# Mutating an antibody Fv against a bacterial HEPN domain-containing protein

The target is a bacterial HEPN domain-containing protein: MIDIQKQIEHWQSNAIEDWQVARDLIDDGRIRHGLFFVHLSLEKVLKAHVIRNTQDLAPRIHNLVRLAQSAALEISPDYLDVLADMNAFNLEGRYPDVDLPLPTIEETHNYLARSEEVFQWLMSQLS

The starting Fv, numbered sequentially along each chain, is: VH: QVQLVQSGAEVKKPGASVKVSCKAFGYTFTSYAIHWVRQAPGQGLEWVGWIRPSNGETNYAQKFQGRVTMTRDTSISTAYMELSRLRSDDTAVYYCARSGLFAPHFRIWGQGTMVTVSS VL: DIQMTQSPSSVSASVGDRVTIACRASESVDDDLNWYQQRPGKAPQLLIYAAILLQSGVPSRFSGSGSGTDFTLTINSLQPEDFATYYCQQYFSSPLTFGGGTKLEIK

Folding the sequences together gives this model.
Amino acid sequence: MIDIQKQIEHWQSNAIEDWQVARDLIDDGRIRHGLFFVHLSLEKVLKAHVIRNTQDLAPRIHNLVRLAQSAALEISPDYLDVLADMNAFNLEGRYPDVDLPLPTIEETHNYLARSEEVFQWLMSQLS
Amino acid sequence: QVQLVQSGAEVKKPGASVKVSCKAFGYTFTSYAIHWVRQAPGQGLEWVGWIRPSNGETNYAQKFQGRVTMTRDTSISTAYMELSRLRSDDTAVYYCARSGLFAPHFRIWGQGTMVTVSS
Amino acid sequence: DIQMTQSPSSVSASVGDRVTIACRASESVDDDLNWYQQRPGKAPQLLIYAAILLQSGVPSRFSGSGSGTDFTLTINSLQPEDFATYYCQQYFSSPLTFGGGTKLEIK
């Protein structure tokens, strides 16, 4: 039998760790990788919510909007907008480069603050 | 009110150049990329390129490389697109559009600038 | 370049009808797909972003579905103001590309 509460706590703990990695990378000017870890943190906390909702293992999904739907959360349009935008930093299967504009360091810090609001809200809804 | 206001219609002869302006209102101009999209009469939408106003970085569709130049003047919150060596098939409405912060969801469009290229 | 193919190129429908418009990418664009509505003489307006998210202010009769290469815009219970041309647009890679458009006409 899957220990659902232990799974939720595992994903939650890993999300917190990845959030700190994201902050450290962005503070060091590592924009692409920092935003990847922002995405990964949001993905992991959303997976914790999906596990709580479905009472089953975390899905093999990286799309933050799809995860939010599976979690059956009432998420404001502003927060959904952040999740949709952060999907651009799921680096799985993408080639790096200048295919689309990469944010500046200033834009990245602004977006980190907005993403942090979403992350903290998602964390608060797990308790 | 967030909006983009473009310069007026232009009539040009083949071989000339045109410079279309796009003035931003109601938001921090340097925080969002500006994209240019054109539409020939009765036709679909065609992406031309983007400019990042904070540093002037540009990216152009290969079709326009060598003929298009995108610039900006941050002191007046205005982006420009200049297209040179005009031909009749450059006749189109040219739109500027503001990107989302991290992805090109074009929520804000200028009203369009008709550029007519004829003898 | 990723080519976006819309079908049908035009459709004739009545108020109250359900309409679906298809958009196919020549290679996967994940969920990086927008839908726009363009009324005659006007700039396009964003309807759907990230394949499935409804833009603020857009009526709930509009919905998007699909992922990867195959996407659908659905309009439930057509209203008179919905007669327009609809475009999909991928933003997975540069250059950004639009579908050829689908003109929705009143029957």

All structures and outcomes here are computed predictions, with no measured affinities behind them.

## 1. Heavy-chain R107H

Heavy-chain R107, in CDR-H3, forms a salt bridge with target D81. Replacing it with histidine is predicted to impair binding, so the starting design remains the running best.

The histidine finds no lasting partner, and heavy-chain P104 loses its contact with target L100. Shorter than arginine and mostly uncharged, histidine is probably a poor match for the aspartate.

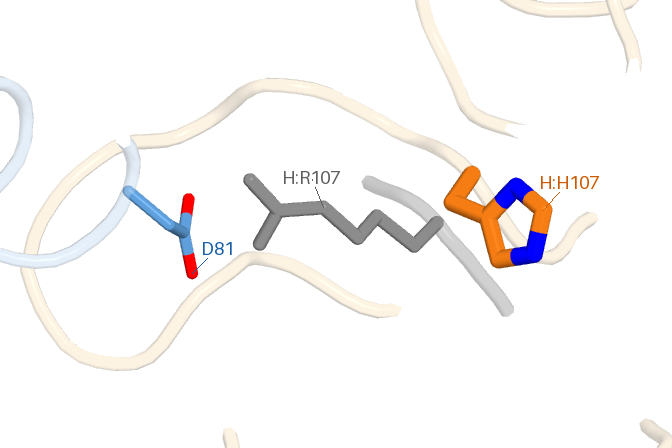
Heavy-chain R107H is shown near target D81, with the old side chain gray, the new one orange and the target blue. Each close-up shows one of several predicted models, with close polar atoms joined by dashes; the text goes by what most predictions agree on, which may be fewer bonds.

## 2. Heavy-chain S31D and R107F

S31D alters a CDR-H1 serine that grazes target E107, while R107F replaces the arginine paired with target D81. Predicted affinity is far lower, and neither mutation is kept.

This variant cannot be placed reliably on the target. Setting an acid beside a glutamate and removing a salt bridge could both hurt, but their effects cannot be separated.

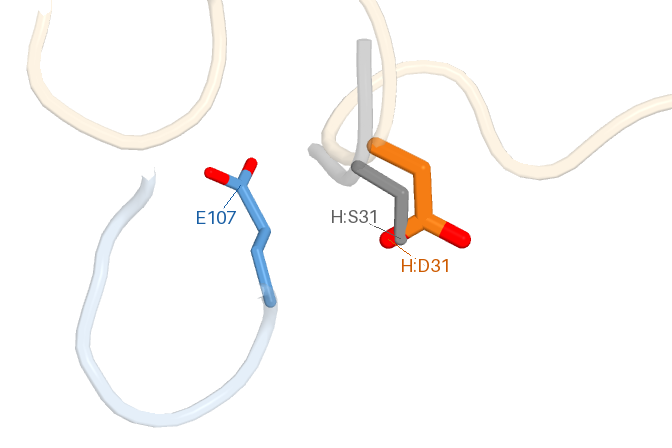
Heavy-chain S31D is shown with target E107.

## 3. Heavy-chain F102V and A103S

In CDR-H3, F102 rests against target D85, M86, F89, P103 and Y111, and its neighbor A103 just reaches target D85. With F102V and A103S, the variant is expected to be a stronger binder and becomes the running best.

The valine sits against target D85, A88, F89 and Y111, and the serine hydrogen-bonds to target D85. Target E107 also gains a hydrogen bond from heavy-chain S54 and contact with heavy-chain L101. A compact hydrophobic group and a new hydroxyl may both help, though this variant isolates neither.

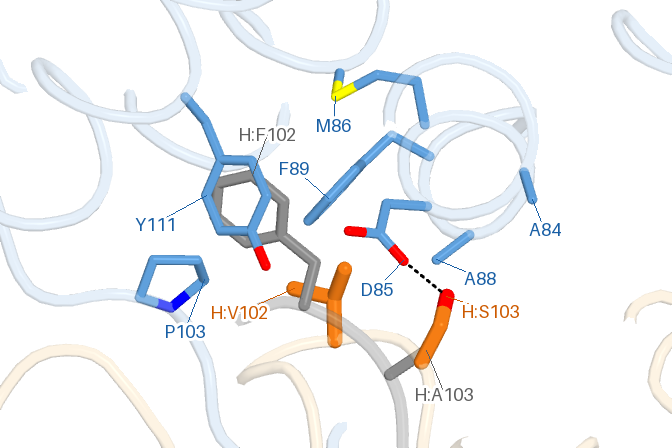
Heavy-chain F102V and A103S appear among target D85, M86, A88, F89, P103 and Y111.

## 4. Heavy-chain R107S and light-chain D32G

These mutations replace heavy-chain R107, salt-bridged to target D81, and light-chain D32 in CDR-L1, salt-bridged to target R94. Together they are predicted to impair binding severely and are dropped.

No dependable model of the complex emerges. Neither serine nor glycine has a charge, so lost ion pairing is a plausible cause.

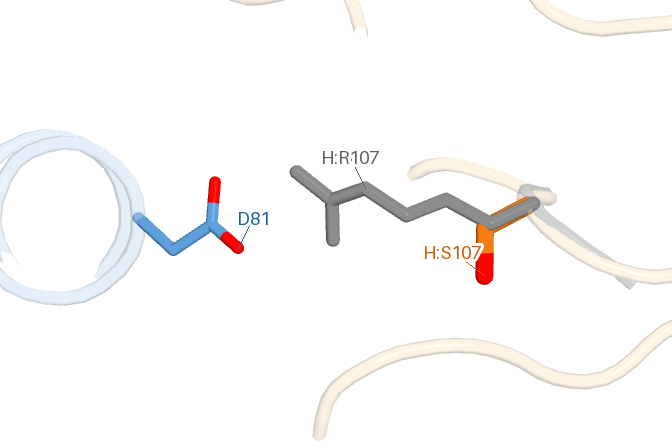
Heavy-chain R107S is overlaid on the earlier design's pose, beside target D81.

## 5. Heavy-chain R107P and light-chain D32E

The same partners of target D81 and R94 now become proline and glutamate, respectively. A much weaker binder is expected, and the running best stands.

The binding geometry is uncertain. Glutamate keeps the charge but adds length, while proline removes a charge and may distort CDR-H3. Either or both could be responsible.

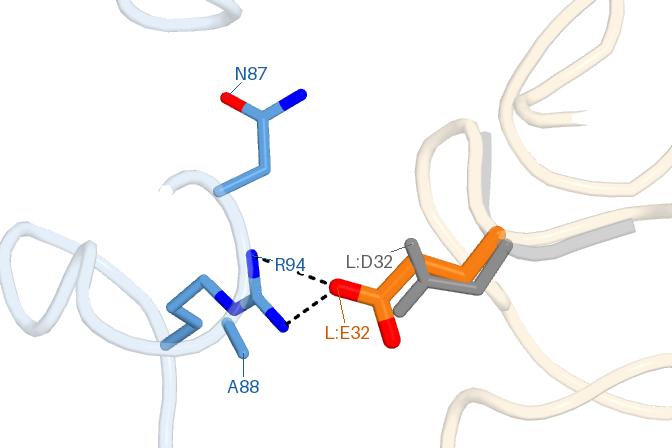
Light-chain D32E is drawn with target N87, A88 and R94.

## 6. Heavy-chain W50L

W50L shrinks a CDR-H2 tryptophan that lies against target P101. Predicted affinity is about the same, so the tryptophan stays.

Leucine touches target L100 and P101, while heavy-chain S103 loses some packing against target D85. A smaller hydrophobic side chain seems adequate for this nonpolar stretch of loop.

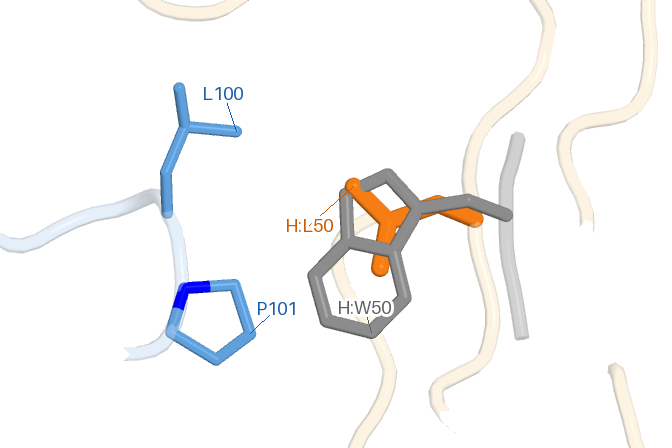
Heavy-chain W50L is shown beside target L100 and P101.

## 7. Light-chain D31S

Light-chain D31, in CDR-L1, hydrogen-bonds to target N63 and forms a salt bridge with target R66. Serine here is predicted to improve binding, and D31S joins the running best.

The serine only brushes those residues. Heavy-chain S54 also loses its hydrogen bond to target E107, and light-chain I52 its contact with target R66, so the contacts do not explain the gain. One possibility is that stripping water from the aspartate costs more than its interactions repay.

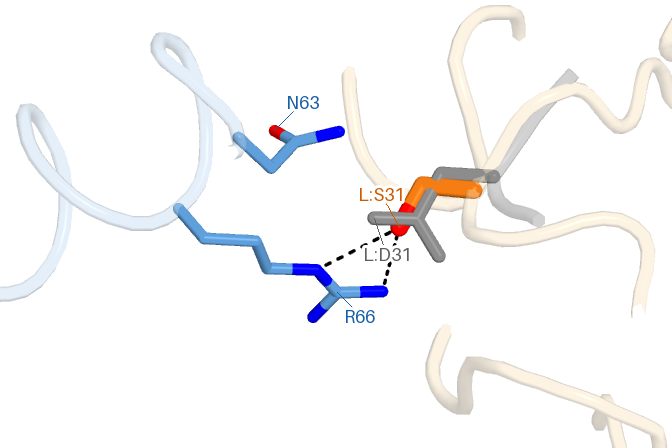
Light-chain D31S appears with target N63 and R66.

## 8. Light-chain P95R

P95R puts arginine in place of a CDR-L3 proline that has no consistent contact with the target. Predicted binding hardly changes, and the mutation is not adopted.

The arginine does not engage the target either, which probably explains why such a different side chain matters so little.

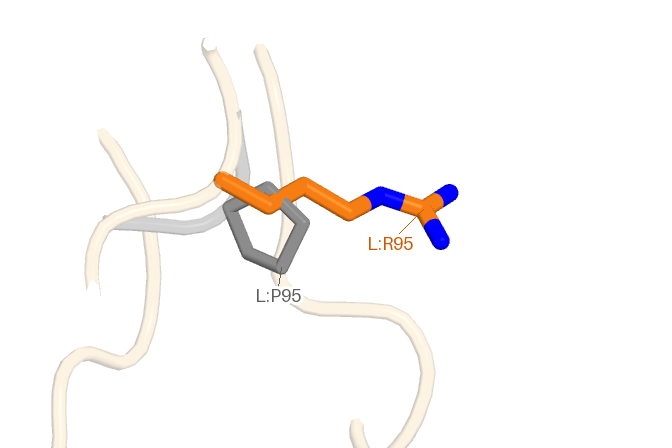
Light-chain P95R is shown with no target residue near enough to draw.

## 9. Heavy-chain N59K

Heavy-chain N59, in CDR-H2, makes glancing contact with target D99. With lysine in its place, predicted affinity is essentially unchanged, and the running best keeps asparagine.

The lysine does lie against target D99 and form a salt bridge. Competition from water and the cost of ordering a flexible side chain may cancel the benefit.

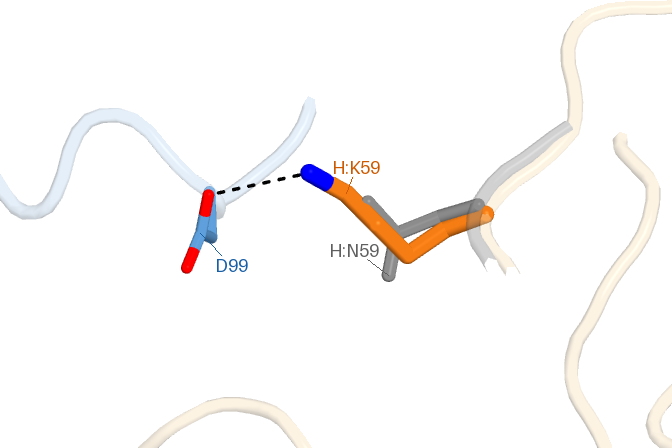
Heavy-chain N59K is drawn next to target D99.

## 10. Heavy-chain V102F

V102F restores the original phenylalanine where valine now contacts target D85, A88, F89, P103 and Y111. The variant is expected to be a weaker binder, so valine is retained.

Phenylalanine reaches the same residues, and contacts appear between heavy-chain R52 and target P101 and between heavy-chain L101 and target Y111. However, hydrogen bonds from heavy-chain R52 to the target L102 backbone and from heavy-chain S103 to target D85 disappear. The reversal isolates a predicted advantage for valine in this background, perhaps because the larger ring displaces polar neighbors.

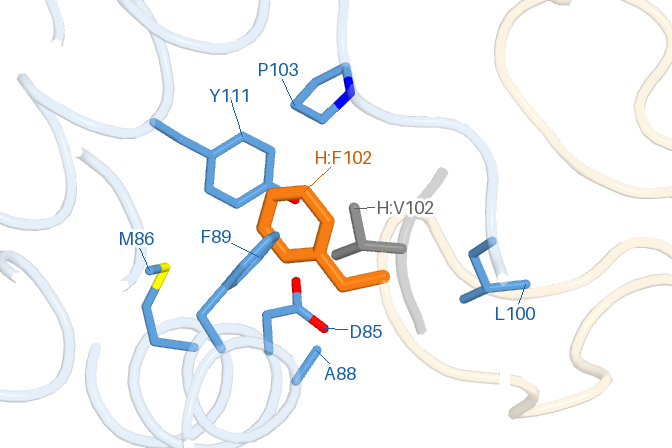
Heavy-chain V102F appears among target D85, A88, F89, P103 and Y111.

## 11. Light-chain F92T

In CDR-L3, F92 leans on target R94. Changing it to threonine is predicted to leave binding much as it is, and the mutation is set aside.

Threonine scarcely reaches the arginine, while heavy-chain R52 gains contact with target P101. The ring's contribution appears modest or easily offset.

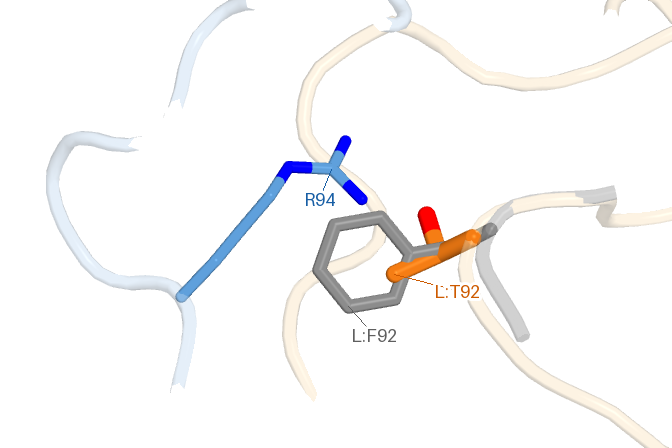
Light-chain F92T is shown with target R94.

## 12. Light-chain Y49K

Y49K replaces a framework tyrosine that hydrogen-bonds to target D81. Predicted affinity is much lower, so the tyrosine remains.

The modelled complex is too uncertain to show new contacts. Although lysine could in principle pair with the aspartate, it lacks the rigid ring that positions tyrosine's hydroxyl, and it may repel heavy-chain R107, which already engages that acid.

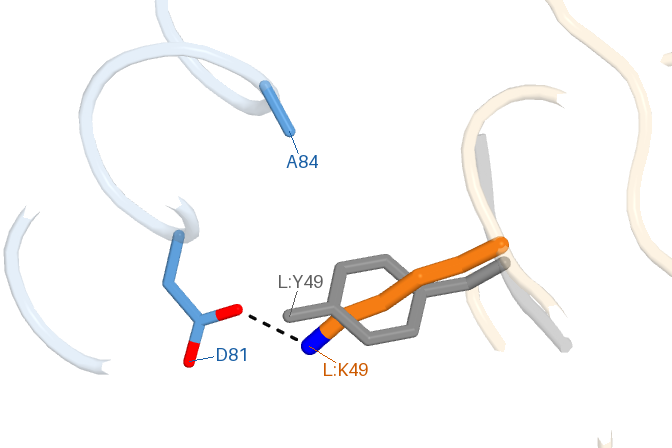
Light-chain Y49K is drawn with target D81 and A84.

## 13. Heavy-chain V102I and light-chain S31I

Isoleucine replaces both heavy-chain V102, nestled against target D85, A88, F89, P103 and Y111, and light-chain S31, which skims target N63 and R66. The pair is predicted to impair binding greatly and is discarded.

There is no trustworthy bound structure to inspect. Extra bulk may crowd the valine's site, or a hydrophobic group may suit the serine's polar surroundings poorly.

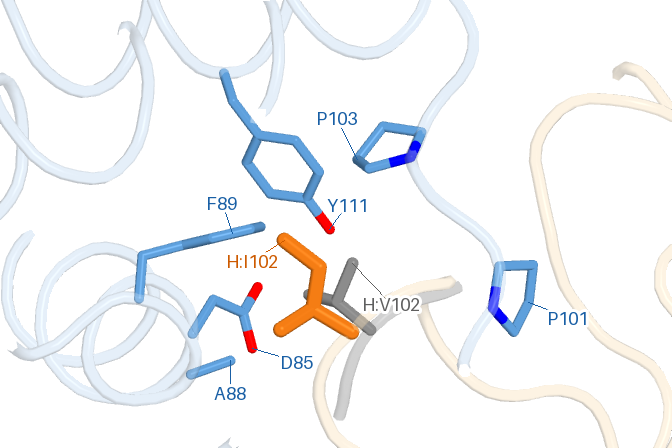
Heavy-chain V102I appears with target D85, A88, F89, P101, P103 and Y111.

## 14. Heavy-chain W50V

W50V puts valine in place of the tryptophan touching target P101. The variant is expected to bind about as well as the running best, which is unchanged.

Valine contacts target L100 and heavy-chain E57 meets target P101, while heavy-chain R52 loses its hydrogen bond to the target L102 backbone. As with leucine, a smaller nonpolar group seems to suffice.

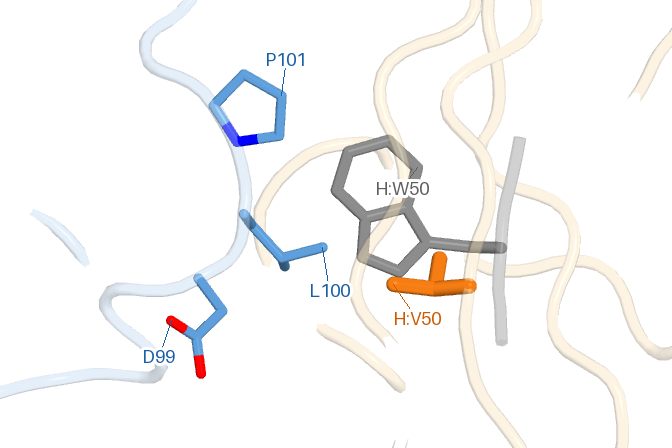
Heavy-chain W50V is shown beside target D99, L100 and P101.

## 15. Heavy-chain S103N

Heavy-chain S103 sits against target D85 and hydrogen-bonds to it. Asparagine gives a similar predicted affinity, so serine is kept.

The asparagine hydrogen-bonds to the backbone of target A84 and D85, apparently trading one polar interaction for others of comparable value.

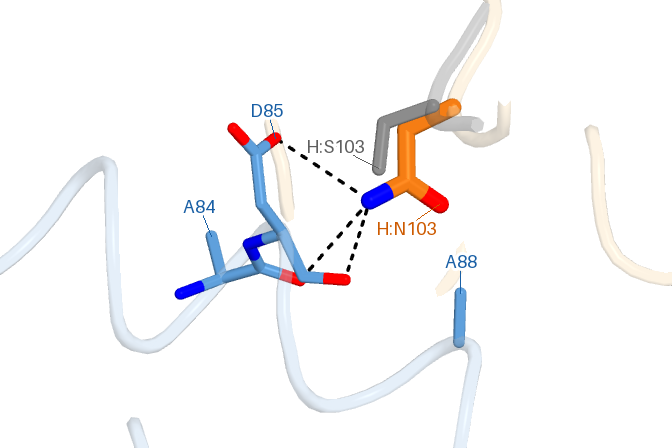
Heavy-chain S103N is drawn with target A84, D85 and A88.

## 16. Heavy-chain A33Y

A33Y enlarges a CDR-H1 alanine that makes no sustained contact with the target. Predicted affinity is higher, and this variant becomes the running best.

The tyrosine lies against target L100 and P101. Heavy-chain W50 gains contact with the former and heavy-chain E57 with the latter. The ring probably fills unused space beside this nonpolar loop.

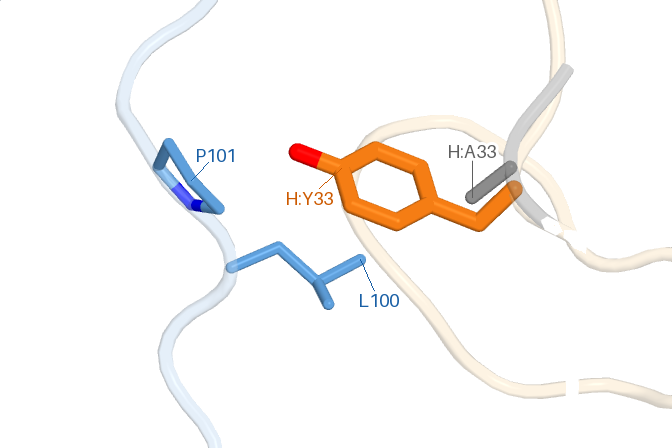
Heavy-chain A33Y is shown with target L100 and P101.

## The resulting design

The overall best carries heavy-chain A33Y, F102V and A103S with light-chain D31S: VH: QVQLVQSGAEVKKPGASVKVSCKAFGYTFTSYYIHWVRQAPGQGLEWVGWIRPSNGETNYAQKFQGRVTMTRDTSISTAYMELSRLRSDDTAVYYCARSGLVSPHFRIWGQGTMVTVSS VL: DIQMTQSPSSVSASVGDRVTIACRASESVDSDLNWYQQRPGKAPQLLIYAAILLQSGVPSRFSGSGSGTDFTLTINSLQPEDFATYYCQQYFSSPLTFGGGTKLEIK

It is expected to be a far stronger binder than the starting design, although its interface is predicted with only moderate confidence. In this model, light-chain S31 hydrogen-bonds to target R66.

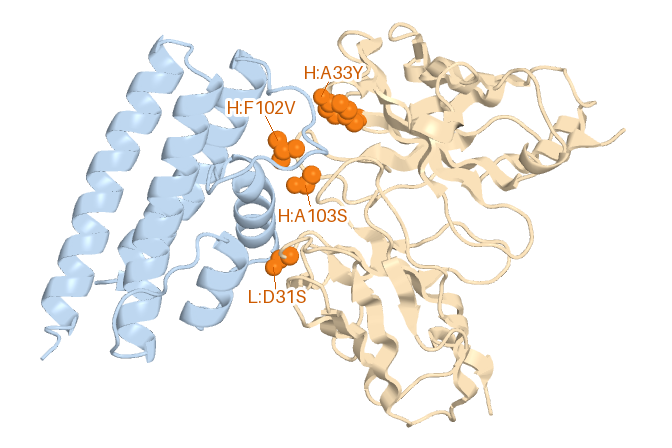
The whole final complex is shown with the target pale blue, the binder pale orange and the side chains that differ from the start as orange spheres.

## What this target wants from a binder

Along the target's helical surface, the predictions favor heavy-chain R107 and light-chain Y49 as partners for target D81. They also favor a compact valine at heavy-chain 102, against target A88, F89 and Y111. Next door at heavy-chain 103, serine and asparagine serve about equally as hydrogen-bonding groups near target D85.

At target L100 and P101, the predictions favor nonpolar cover from tyrosine at heavy-chain 33. Tryptophan, leucine and valine are comparable at heavy-chain 50, at least without that tyrosine. Heavy-chain R52, salt-bridged to target E107, and light-chain I52 and L53, against target V65, also carry the modelled interface but are untested. Near target R66, serine is favored over aspartate at light-chain 31.

The predictions argue against giving up heavy-chain R107, putting lysine at light-chain 49 or returning phenylalanine to heavy-chain 102. Changes to light-chain D32, the partner of target R94, deserve caution, as do heavy-chain S31D and V102I and light-chain S31I, though each is seen only alongside another mutation. A salt bridge is no guarantee: adding one to target D99 brings no predicted gain, whereas a better steric fit appears to pay.